# Fitting a helical minibinder to a DUF3944 protein

The starting design is a 70-residue minibinder with three helices, and the modelling cannot place it on its target with confidence. That target is a DUF3944 domain-containing protein from Campylobacterales, possibly a single domain of it.

Target sequence: MTKNQEIYRKQLLCKIHTHPRYKNIKQNEAWEDFLYYRFSVNSSKELSINELKILLDILEGKRKDELNLAIDFKGRAMLLSNAKSQKQEIYLKALLEELDMPLLSFYLLCKKTLKKTILKLEDLNKKDTTIMIMVCEKILKTRTLRK

Starting binder sequence: SLSYEEKKERRIRNFLANLEFAKAANGGSLSSQTLARALDKFIELMKRRGFAKDTDELYERMMKEILASQ

The two are predicted to dock like this:
């Protein structure tokens, strides 16, 4: 996702979260369900740019509200790539498979290395993912040299 | 701090509110196919939220409510 797309996405989120209809739905503890019935998600942070545009149009009354909209898998995948390098995330997963390292062991390594509690790979930011790749590469190199 | 019954009733209220919101955005009505999909999604949500044992009763209850509003 480009820098301009990131700015635009944040602008969409701001418009949605300041909208009077959003505030009313949120105040009634209904926002999570509102998103669920339309997009099958629990948070607007999971939505693609195109889905956020549709959501804003629904709130503004500019679009028919057809419930159970088709999921924009391609657009949502771009959000994960931009949160950290897609190449780095794929590479990290490949390193963990090569090491045969259980996720629990990896999360404990994250706590030791980053001093952060990580319970899901997707929660690592770009900087922390780079650090953990370097650590895992070092471990793999050590194992390979012992052969 | 919400009880089991309070959490259940909140989900029911939210479902009915979402039907009304969508009706208002679609000229006052929803198609039977849309209502059927919405009911299926409601039941799926209730199962995932820990109300699986209530879903047979909830399905009949919501179906009656939807049909009464037609």
């Amino acid at each position: 996702m480009t820098k301009n797309q990131e700015i635009y996405r944040k602008q969409l989120l701001c418009k949605i979260h300041t909208h009077p209809r959003y505030k009313n739905i949120k105040q009634n503890e209904a926002w999570e369900d509102f998103l669920y019935y339309r997009f099958s998600v629990n948070s607007s942070k999971e939505l693609s740019i195109n889905e956020l545009k549709i959501l804003l149009d629904i709130l503004e009354g500019k679009r028919k509200d057809e419930l159970n909209l088709a999921i924009d898998f391609k657009g949502r995948a771009m959000l994960l790539s931009n949160a950290k390098s897609q190449k780095q995330e794929i590479y990290l997963k490949a390193l963990l498979e090569e090491l045969d390292m259980p996720l629990l062991s990896f999360y404990l390594l994250c706590k030791k290395t980053l001093k952060k509690t990580i319970l899901k790979l997707e929660d690592l930011n770009k900087k922390d993912t780079t650090i953990m790749i370097m650590v895992c590469e070092k471990i793999l190199k050590t194992r390979t040299l012992r052969k | 701090s919400l009880s089991y019954e309070e959490k259940k009733e909140r989900r029911i209220r939210n479902f009915l509110a979402n039907l009304e919101f969508a009706k208002a955005a679609n000229g006052g009505s929803l198609s039977s196919q849309t209502l059927a999909r919405a009911l299926d999604k409601f039941i799926e949500l209730m199962k995932r939220r820990g109300f699986a044992k209530d879903t047979d009763e909830l399905y009949e209850r919501m179906m009656k409510e939807i049909l009464a509003s037609q």

All structures and effects on binding described here come from computation, not experiment. Each trial mutates the parent, meaning the best design so far, and is compared with it.

## The binder's first two helices and nearby loops

What does methionine in place of Phe21 do in the binder's first helix? Predicted binding is weaker. A flexible side chain replaces a rigid aromatic ring, but neither design docks reliably enough to show why this matters. Phe21 stays.

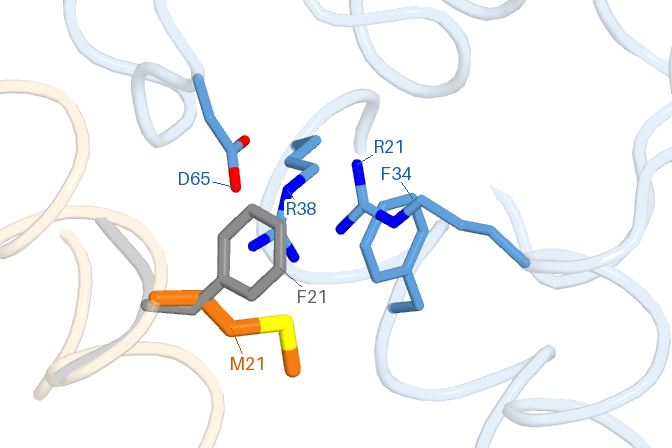
Methionine (orange) in place of binder Phe21 (gray), with the old binder laid onto the new pose and target Arg21, Phe34, Arg38 and Asp65 in blue. Here and below, any dashes link polar atoms that lie close in one sampled model; the description keeps to bonds found in a majority of the models.

How does tyrosine in place of Leu30, in a binder loop, fare? It ranks lower and is dropped. The mutation introduces a ring and a hydroxyl, but the binder's placement remains uncertain, so no contact accounts for the result.

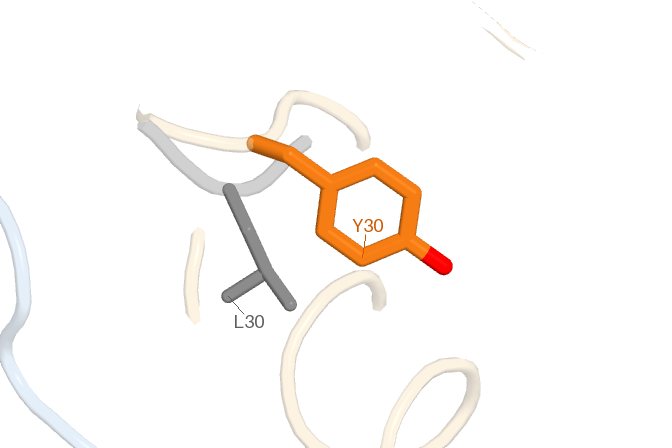
Tyrosine in place of binder Leu30, with the old binder overlaid on the new pose and no target residue near enough to draw.

What if the binder takes glutamate in place of Leu2, histidine in place of Arg10 and methionine in place of Arg11? The combination is computed to be unfavorable. It adds a negative charge to the opening loop and removes two positive charges from the first helix. With no dependable pose and three simultaneous mutations, the cause stays open.

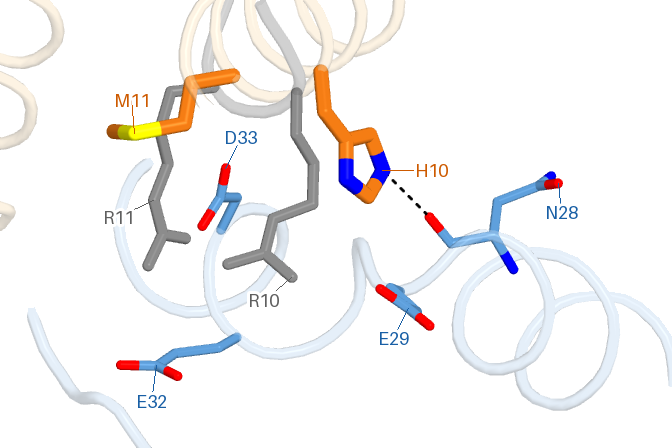
Histidine and methionine in place of binder Arg10 and Arg11, beside target Asn28, Glu29, Glu32 and Asp33.

What comes of arginine in place of Leu45, in the binder's second helix? The result is a poorer predicted binder. A hydrophobic side chain becomes a charged one, though neither version has a trustworthy interface against which to judge it.

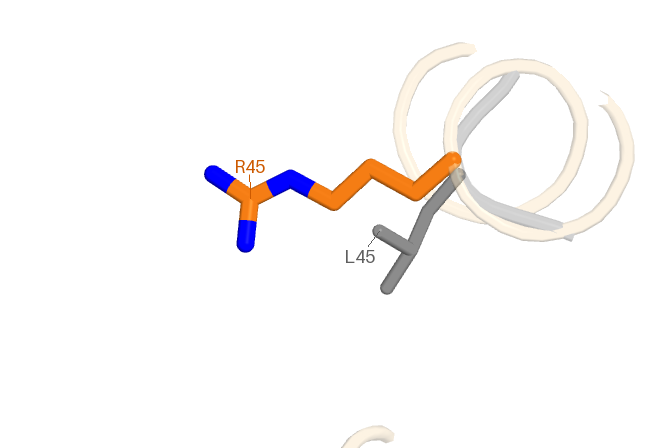
Arginine in place of binder Leu45, with the old binder superimposed on the new pose.

How does tyrosine in place of Leu19, in the binder's first helix, compare? It is inferior by the score. Tyrosine is bulkier and more polar, but the docking is again too uncertain to supply an explanation.

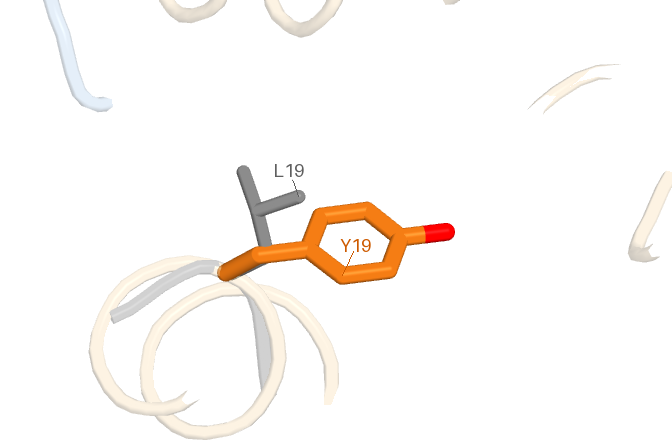
Tyrosine in place of binder Leu19, with the old binder laid over the new pose.

What about serine in place of Ala22, one turn along that helix? This trial ranks lower. Serine adds only a hydroxyl and generally suits helices less well than alanine, which is a possible reason, although no reliable pose supports it.

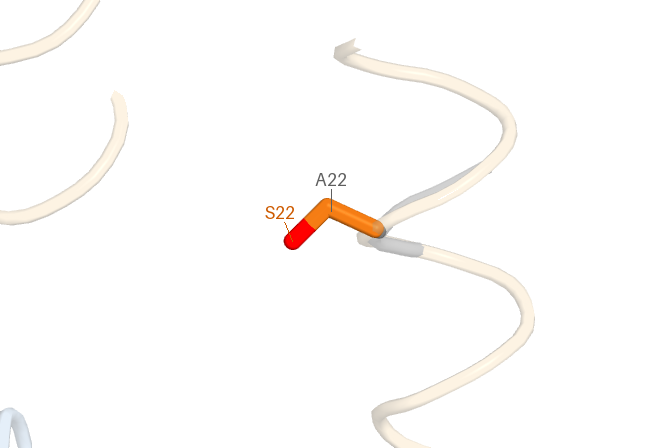
Serine in place of binder Ala22, with the old binder aligned to the new pose.

What happens with asparagine in place of the binder's Arg10? Predicted binding is weaker, and the placement is still unresolved. Both trials that remove this arginine fall behind, which suggests that its length or charge is useful. The starting design remains the parent.

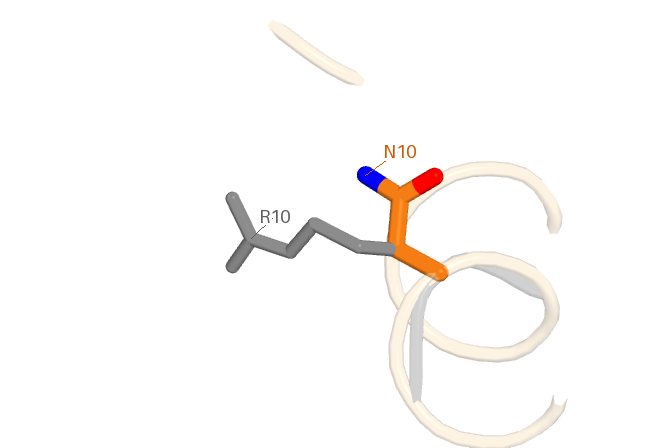
Asparagine in place of binder Arg10, with the old binder overlaid on the new pose.

What does glutamine in place of Ala25 do near the end of the binder's first helix? It gives a better predicted binder, which becomes the parent. The design now has a definite pose, in which Gln25 hydrogen-bonds to target Arg21 and to the backbone of target Ile58 and Arg63, while resting against target Asp65. Glutamine's amide can both donate and accept hydrogen bonds, so it plausibly provides an anchor that alanine's methyl group cannot.

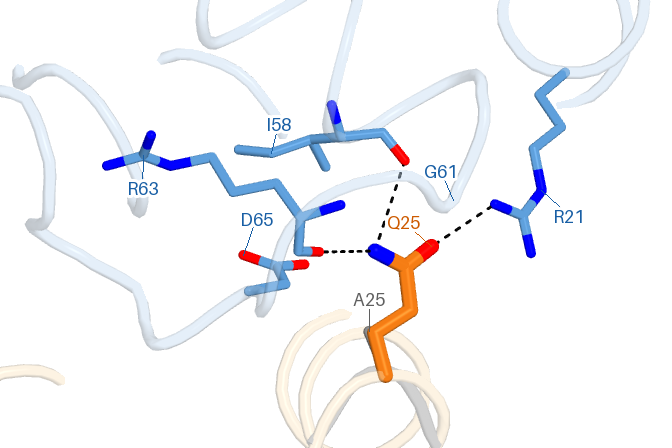
Glutamine in place of binder Ala25, with the old binder laid onto the new pose, among target Arg21, Ile58, Gly61, Arg63 and Asp65.

## Around the target's Tyr36 and Tyr37

How does glycine in place of Lys41, in the binder's second helix, fare? Predicted binding is much stronger, and Gly41 joins Gln25 in the parent. Lysine lies against target Tyr36 and Tyr37 and hydrogen-bonds to target Tyr36, Ser40 and Asn68. Glycine keeps only a bond from its own backbone to Tyr36, and binder Gln25 loses its bonds to target Arg21 and Arg63.

In exchange, binder Leu45 meets target Tyr37 and binder Arg49 bonds to target Asn42. One inference is that the long lysine, for all its contacts, keeps the rest of the helix from settling against the target.

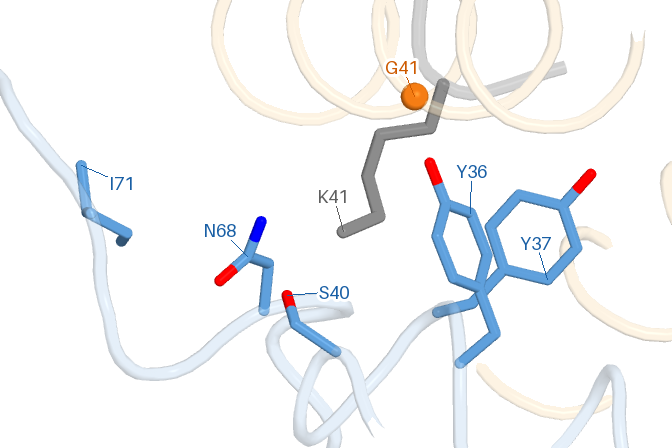
Glycine in place of binder Lys41, beside target Tyr36, Tyr37, Ser40, Asn68 and Ile71.

What if the binder has tyrosine in place of Phe15 in its first helix, with valine in place of Leu45 and tryptophan in place of Arg49 in its second? The ranking hardly moves, and the parent is retained. Tyr15 touches target Tyr37 as phenylalanine does, and Val45 still touches target Tyr36 and Tyr37, though without the backbone bond to Tyr36. Trp49 trades a salt bridge with target Glu32 and a hydrogen bond to target Asn42 for a bond to target Asp33.

Elsewhere, binder Arg48 takes over the Glu32 bridge, while binder Asn14 loses its hold on Asp33. Gains and losses may cancel, but the individual effects cannot be separated.

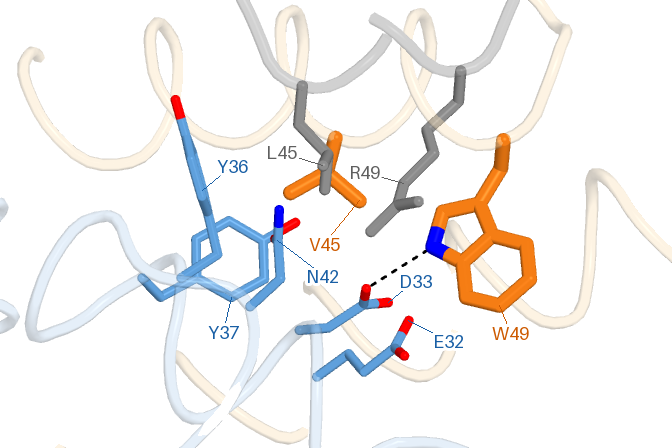
Valine and tryptophan in place of binder Leu45 and Arg49, with target Glu32, Asp33, Tyr36, Tyr37 and Asn42.

What follows from leucine in place of the binder's Gly41? The design ranks far lower, so glycine stays. Leucine keeps the backbone bond to target Tyr36 and adds packing against target Tyr36 and Tyr37, and binder Gln25 regains its bond to target Arg21. These contacts do not explain the drop. Crowding by a side chain that, like lysine, reaches well out from the helix is one possibility.

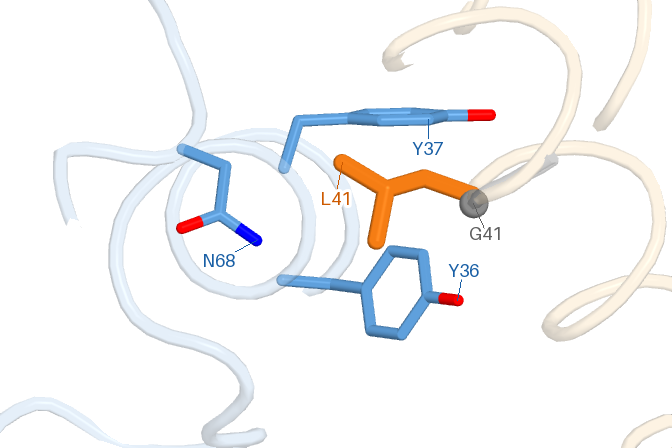
Leucine in place of binder Gly41, next to target Tyr36, Tyr37 and Asn68.

How does phenylalanine in place of the binder's Leu45 compare? Predicted binding is essentially unchanged, and the mutation is not kept. Leucine contacts target Tyr36 and Tyr37, whereas the ring lies against target Asp33 and Tyr36. Binder Phe21 gains contact with target Asp65, and binder Arg49 loses its bond to target Asn42. This position appears to accept hydrophobic side chains of several sizes.

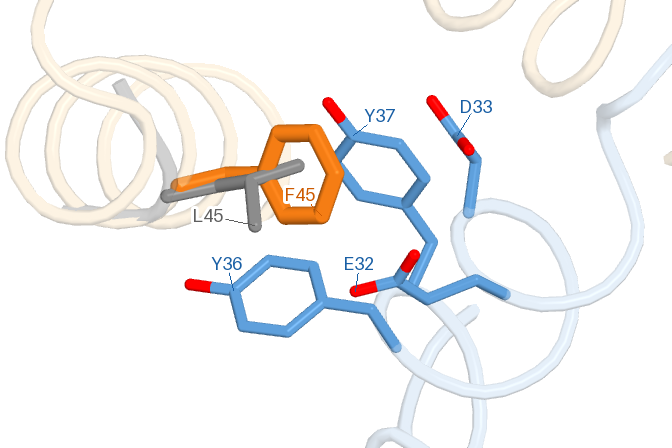
Phenylalanine in place of binder Leu45, near target Glu32, Asp33, Tyr36 and Tyr37.

What happens with leucine in place of Ala22 in the binder's first helix, plus histidine in place of Phe42 and aspartate in place of Glu44 in its second? The set is computed to be strongly unfavorable and is discarded. In the parent, Ala22 nestles against target Asp65 and Leu67, Phe42 meets target Tyr37, and Glu44 grazes target Tyr36. None of their replacements holds a steady contact.

The binder shifts, gaining a salt bridge from its Asp40 to target Lys111 but losing those from its Arg10 and Arg11 to target Glu29 and Asp33. Extra bulk at position 22, polarity at 42 or aspartate's weak helix preference at 44 could each contribute.

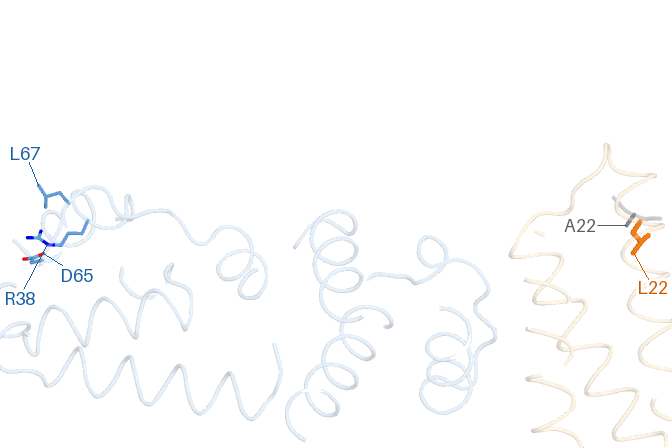
Leucine in place of binder Ala22, with target Arg38, Asp65 and Leu67.

## The binder's third helix

What does phenylalanine in place of the binder's Tyr59 do? The two designs are about level by the score, and the parent keeps tyrosine. Either ring sits against target Leu108, Lys111 and Thr117, but removing the hydroxyl removes a hydrogen bond to Thr117. Binder Leu39 picks up contact with Thr117, while binder Met63 loses touch with Leu108. The hydroxyl therefore seems dispensable when the ring remains.

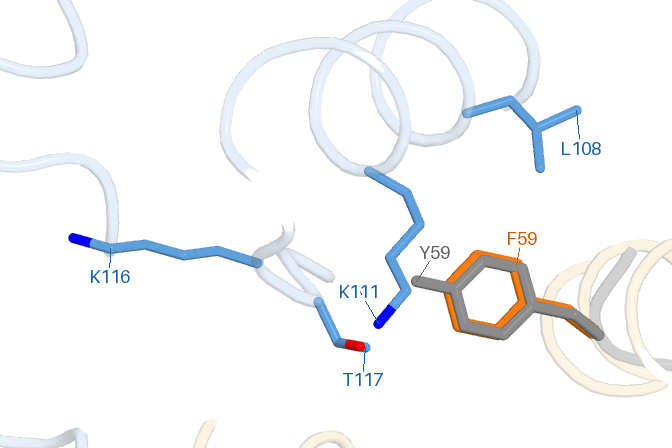
Phenylalanine in place of binder Tyr59, among target Leu108, Lys111, Lys116 and Thr117.

## The target helix from Phe34 to Arg38

How does valine in place of the binder's Gly41 fare? It ranks about the same, and glycine is retained. Valine packs against target Tyr36 and Tyr37, while the backbone bonds from binder positions 41 and 45 to Tyr36 disappear. Binder Gln25 recovers its bonds to target Arg21 and Arg63, and binder Leu45 reaches target Asp33.

A side chain is thus tolerated here. Since glycine and valine both outrank lysine and leucine, the limit may be how far that side chain extends.

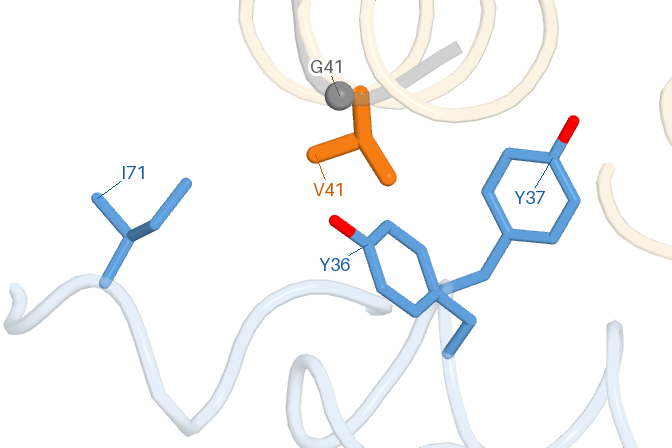
Valine in place of binder Gly41, beside target Tyr36, Tyr37 and Ile71.

What comes of serine in place of Asn18, alanine in place of Thr34 and lysine in place of Glu65, one in each binder helix? The design is superior by the score, and all three mutations pass into the parent. Asn18 touches target Phe34 and Tyr37 and hydrogen-bonds to target Arg38. The shorter serine gives up Phe34, keeps Tyr37, and bonds to Arg38 through both its side chain and its backbone.

Binder Ala34 loses threonine's contact with target Leu67 and only brushes target Glu66, and binder position 65 has no lasting target contact in either form. Binder Gln25 regains its bond to target Arg21, while binder Leu45 loses its backbone bond to target Tyr36. A closer fit to Arg38 is a plausible cause, but this trial cannot credit any one mutation.

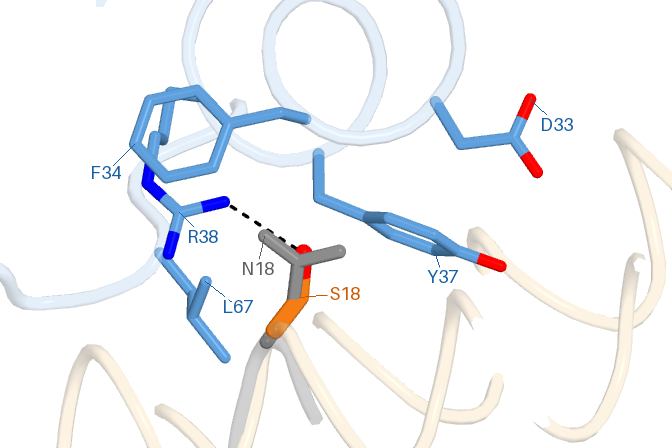
Serine in place of binder Asn18, with target Asp33, Phe34, Tyr37, Arg38 and Leu67.

What does alanine in place of the binder's Ser18 do? It makes a far poorer predicted binder, so serine stays. Alanine preserves the contact with target Tyr37 and the backbone bond to target Arg38, but has no hydroxyl for the side-chain bond. Binder Gln25 also loses its bond to target Arg21. Because only the hydroxyl is removed, it appears important in this parent, although that does not establish how much of the preceding gain belongs to serine.

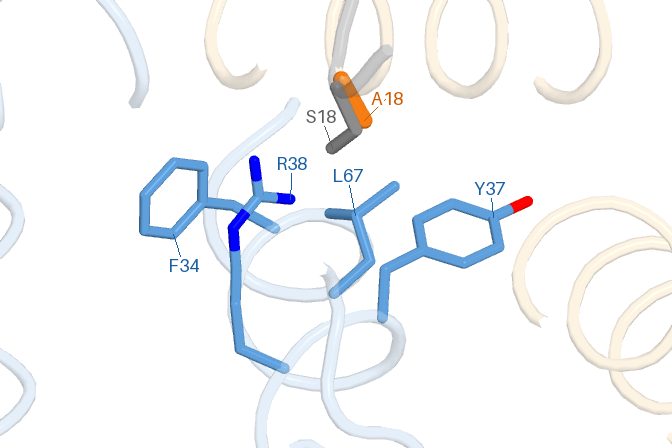
Alanine in place of binder Ser18, near target Phe34, Tyr37, Arg38 and Leu67.

## The whole interface

The best design differs from the start by Ser18, Gln25, Ala34, Gly41 and Lys65. It ranks far higher than the starting design, and its interface is predicted with confidence.

Its sequence: SLSYEEKKERRIRNFLASLEFAKAQNGGSLSSQALARALDGFIELMKRRGFAKDTDELYERMMKKILASQ

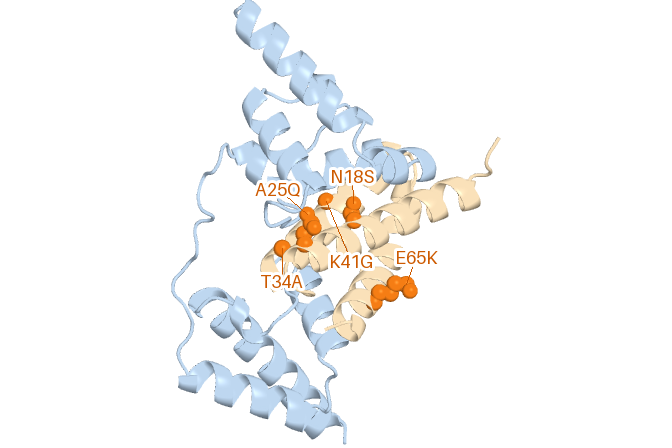
The final complex, with the target in pale blue, the binder in pale orange and side chains that differ from the start as orange spheres.

On the binder's first helix, the predictions favor well-placed hydrogen bonding: a small hydroxyl side chain at position 18 for target Arg38, and glutamine at 25 for target Arg21 and the Ile58 backbone. Between them, binder Phe21 lies against target Arg21, Ile25, Phe34 and Ile58, and the small binder Ala22 fits against target Asp65 and Leu67. Arginines at binder positions 10 and 11 complement target Glu29 and Asp33.

On the second helix, they favor glycine or the compact valine at 41, with hydrophobic side chains at 42 and 45, facing target Tyr36 and Tyr37. Position 45 has some latitude, while the case for Phe42 rests on its contact and a combined trial. On the third helix, either tyrosine or phenylalanine serves at 59. Binder Met63 and Leu67 cover the patch around target Leu104 and Tyr107, though no trial varies them.

By these predictions, the main things to avoid are lysine or leucine at binder position 41, loss of the hydroxyl at 18, and the combination of Leu22, His42 and Asp44. Added contacts alone are a poor guide, since a side chain can touch more of this target and still weaken predicted binding.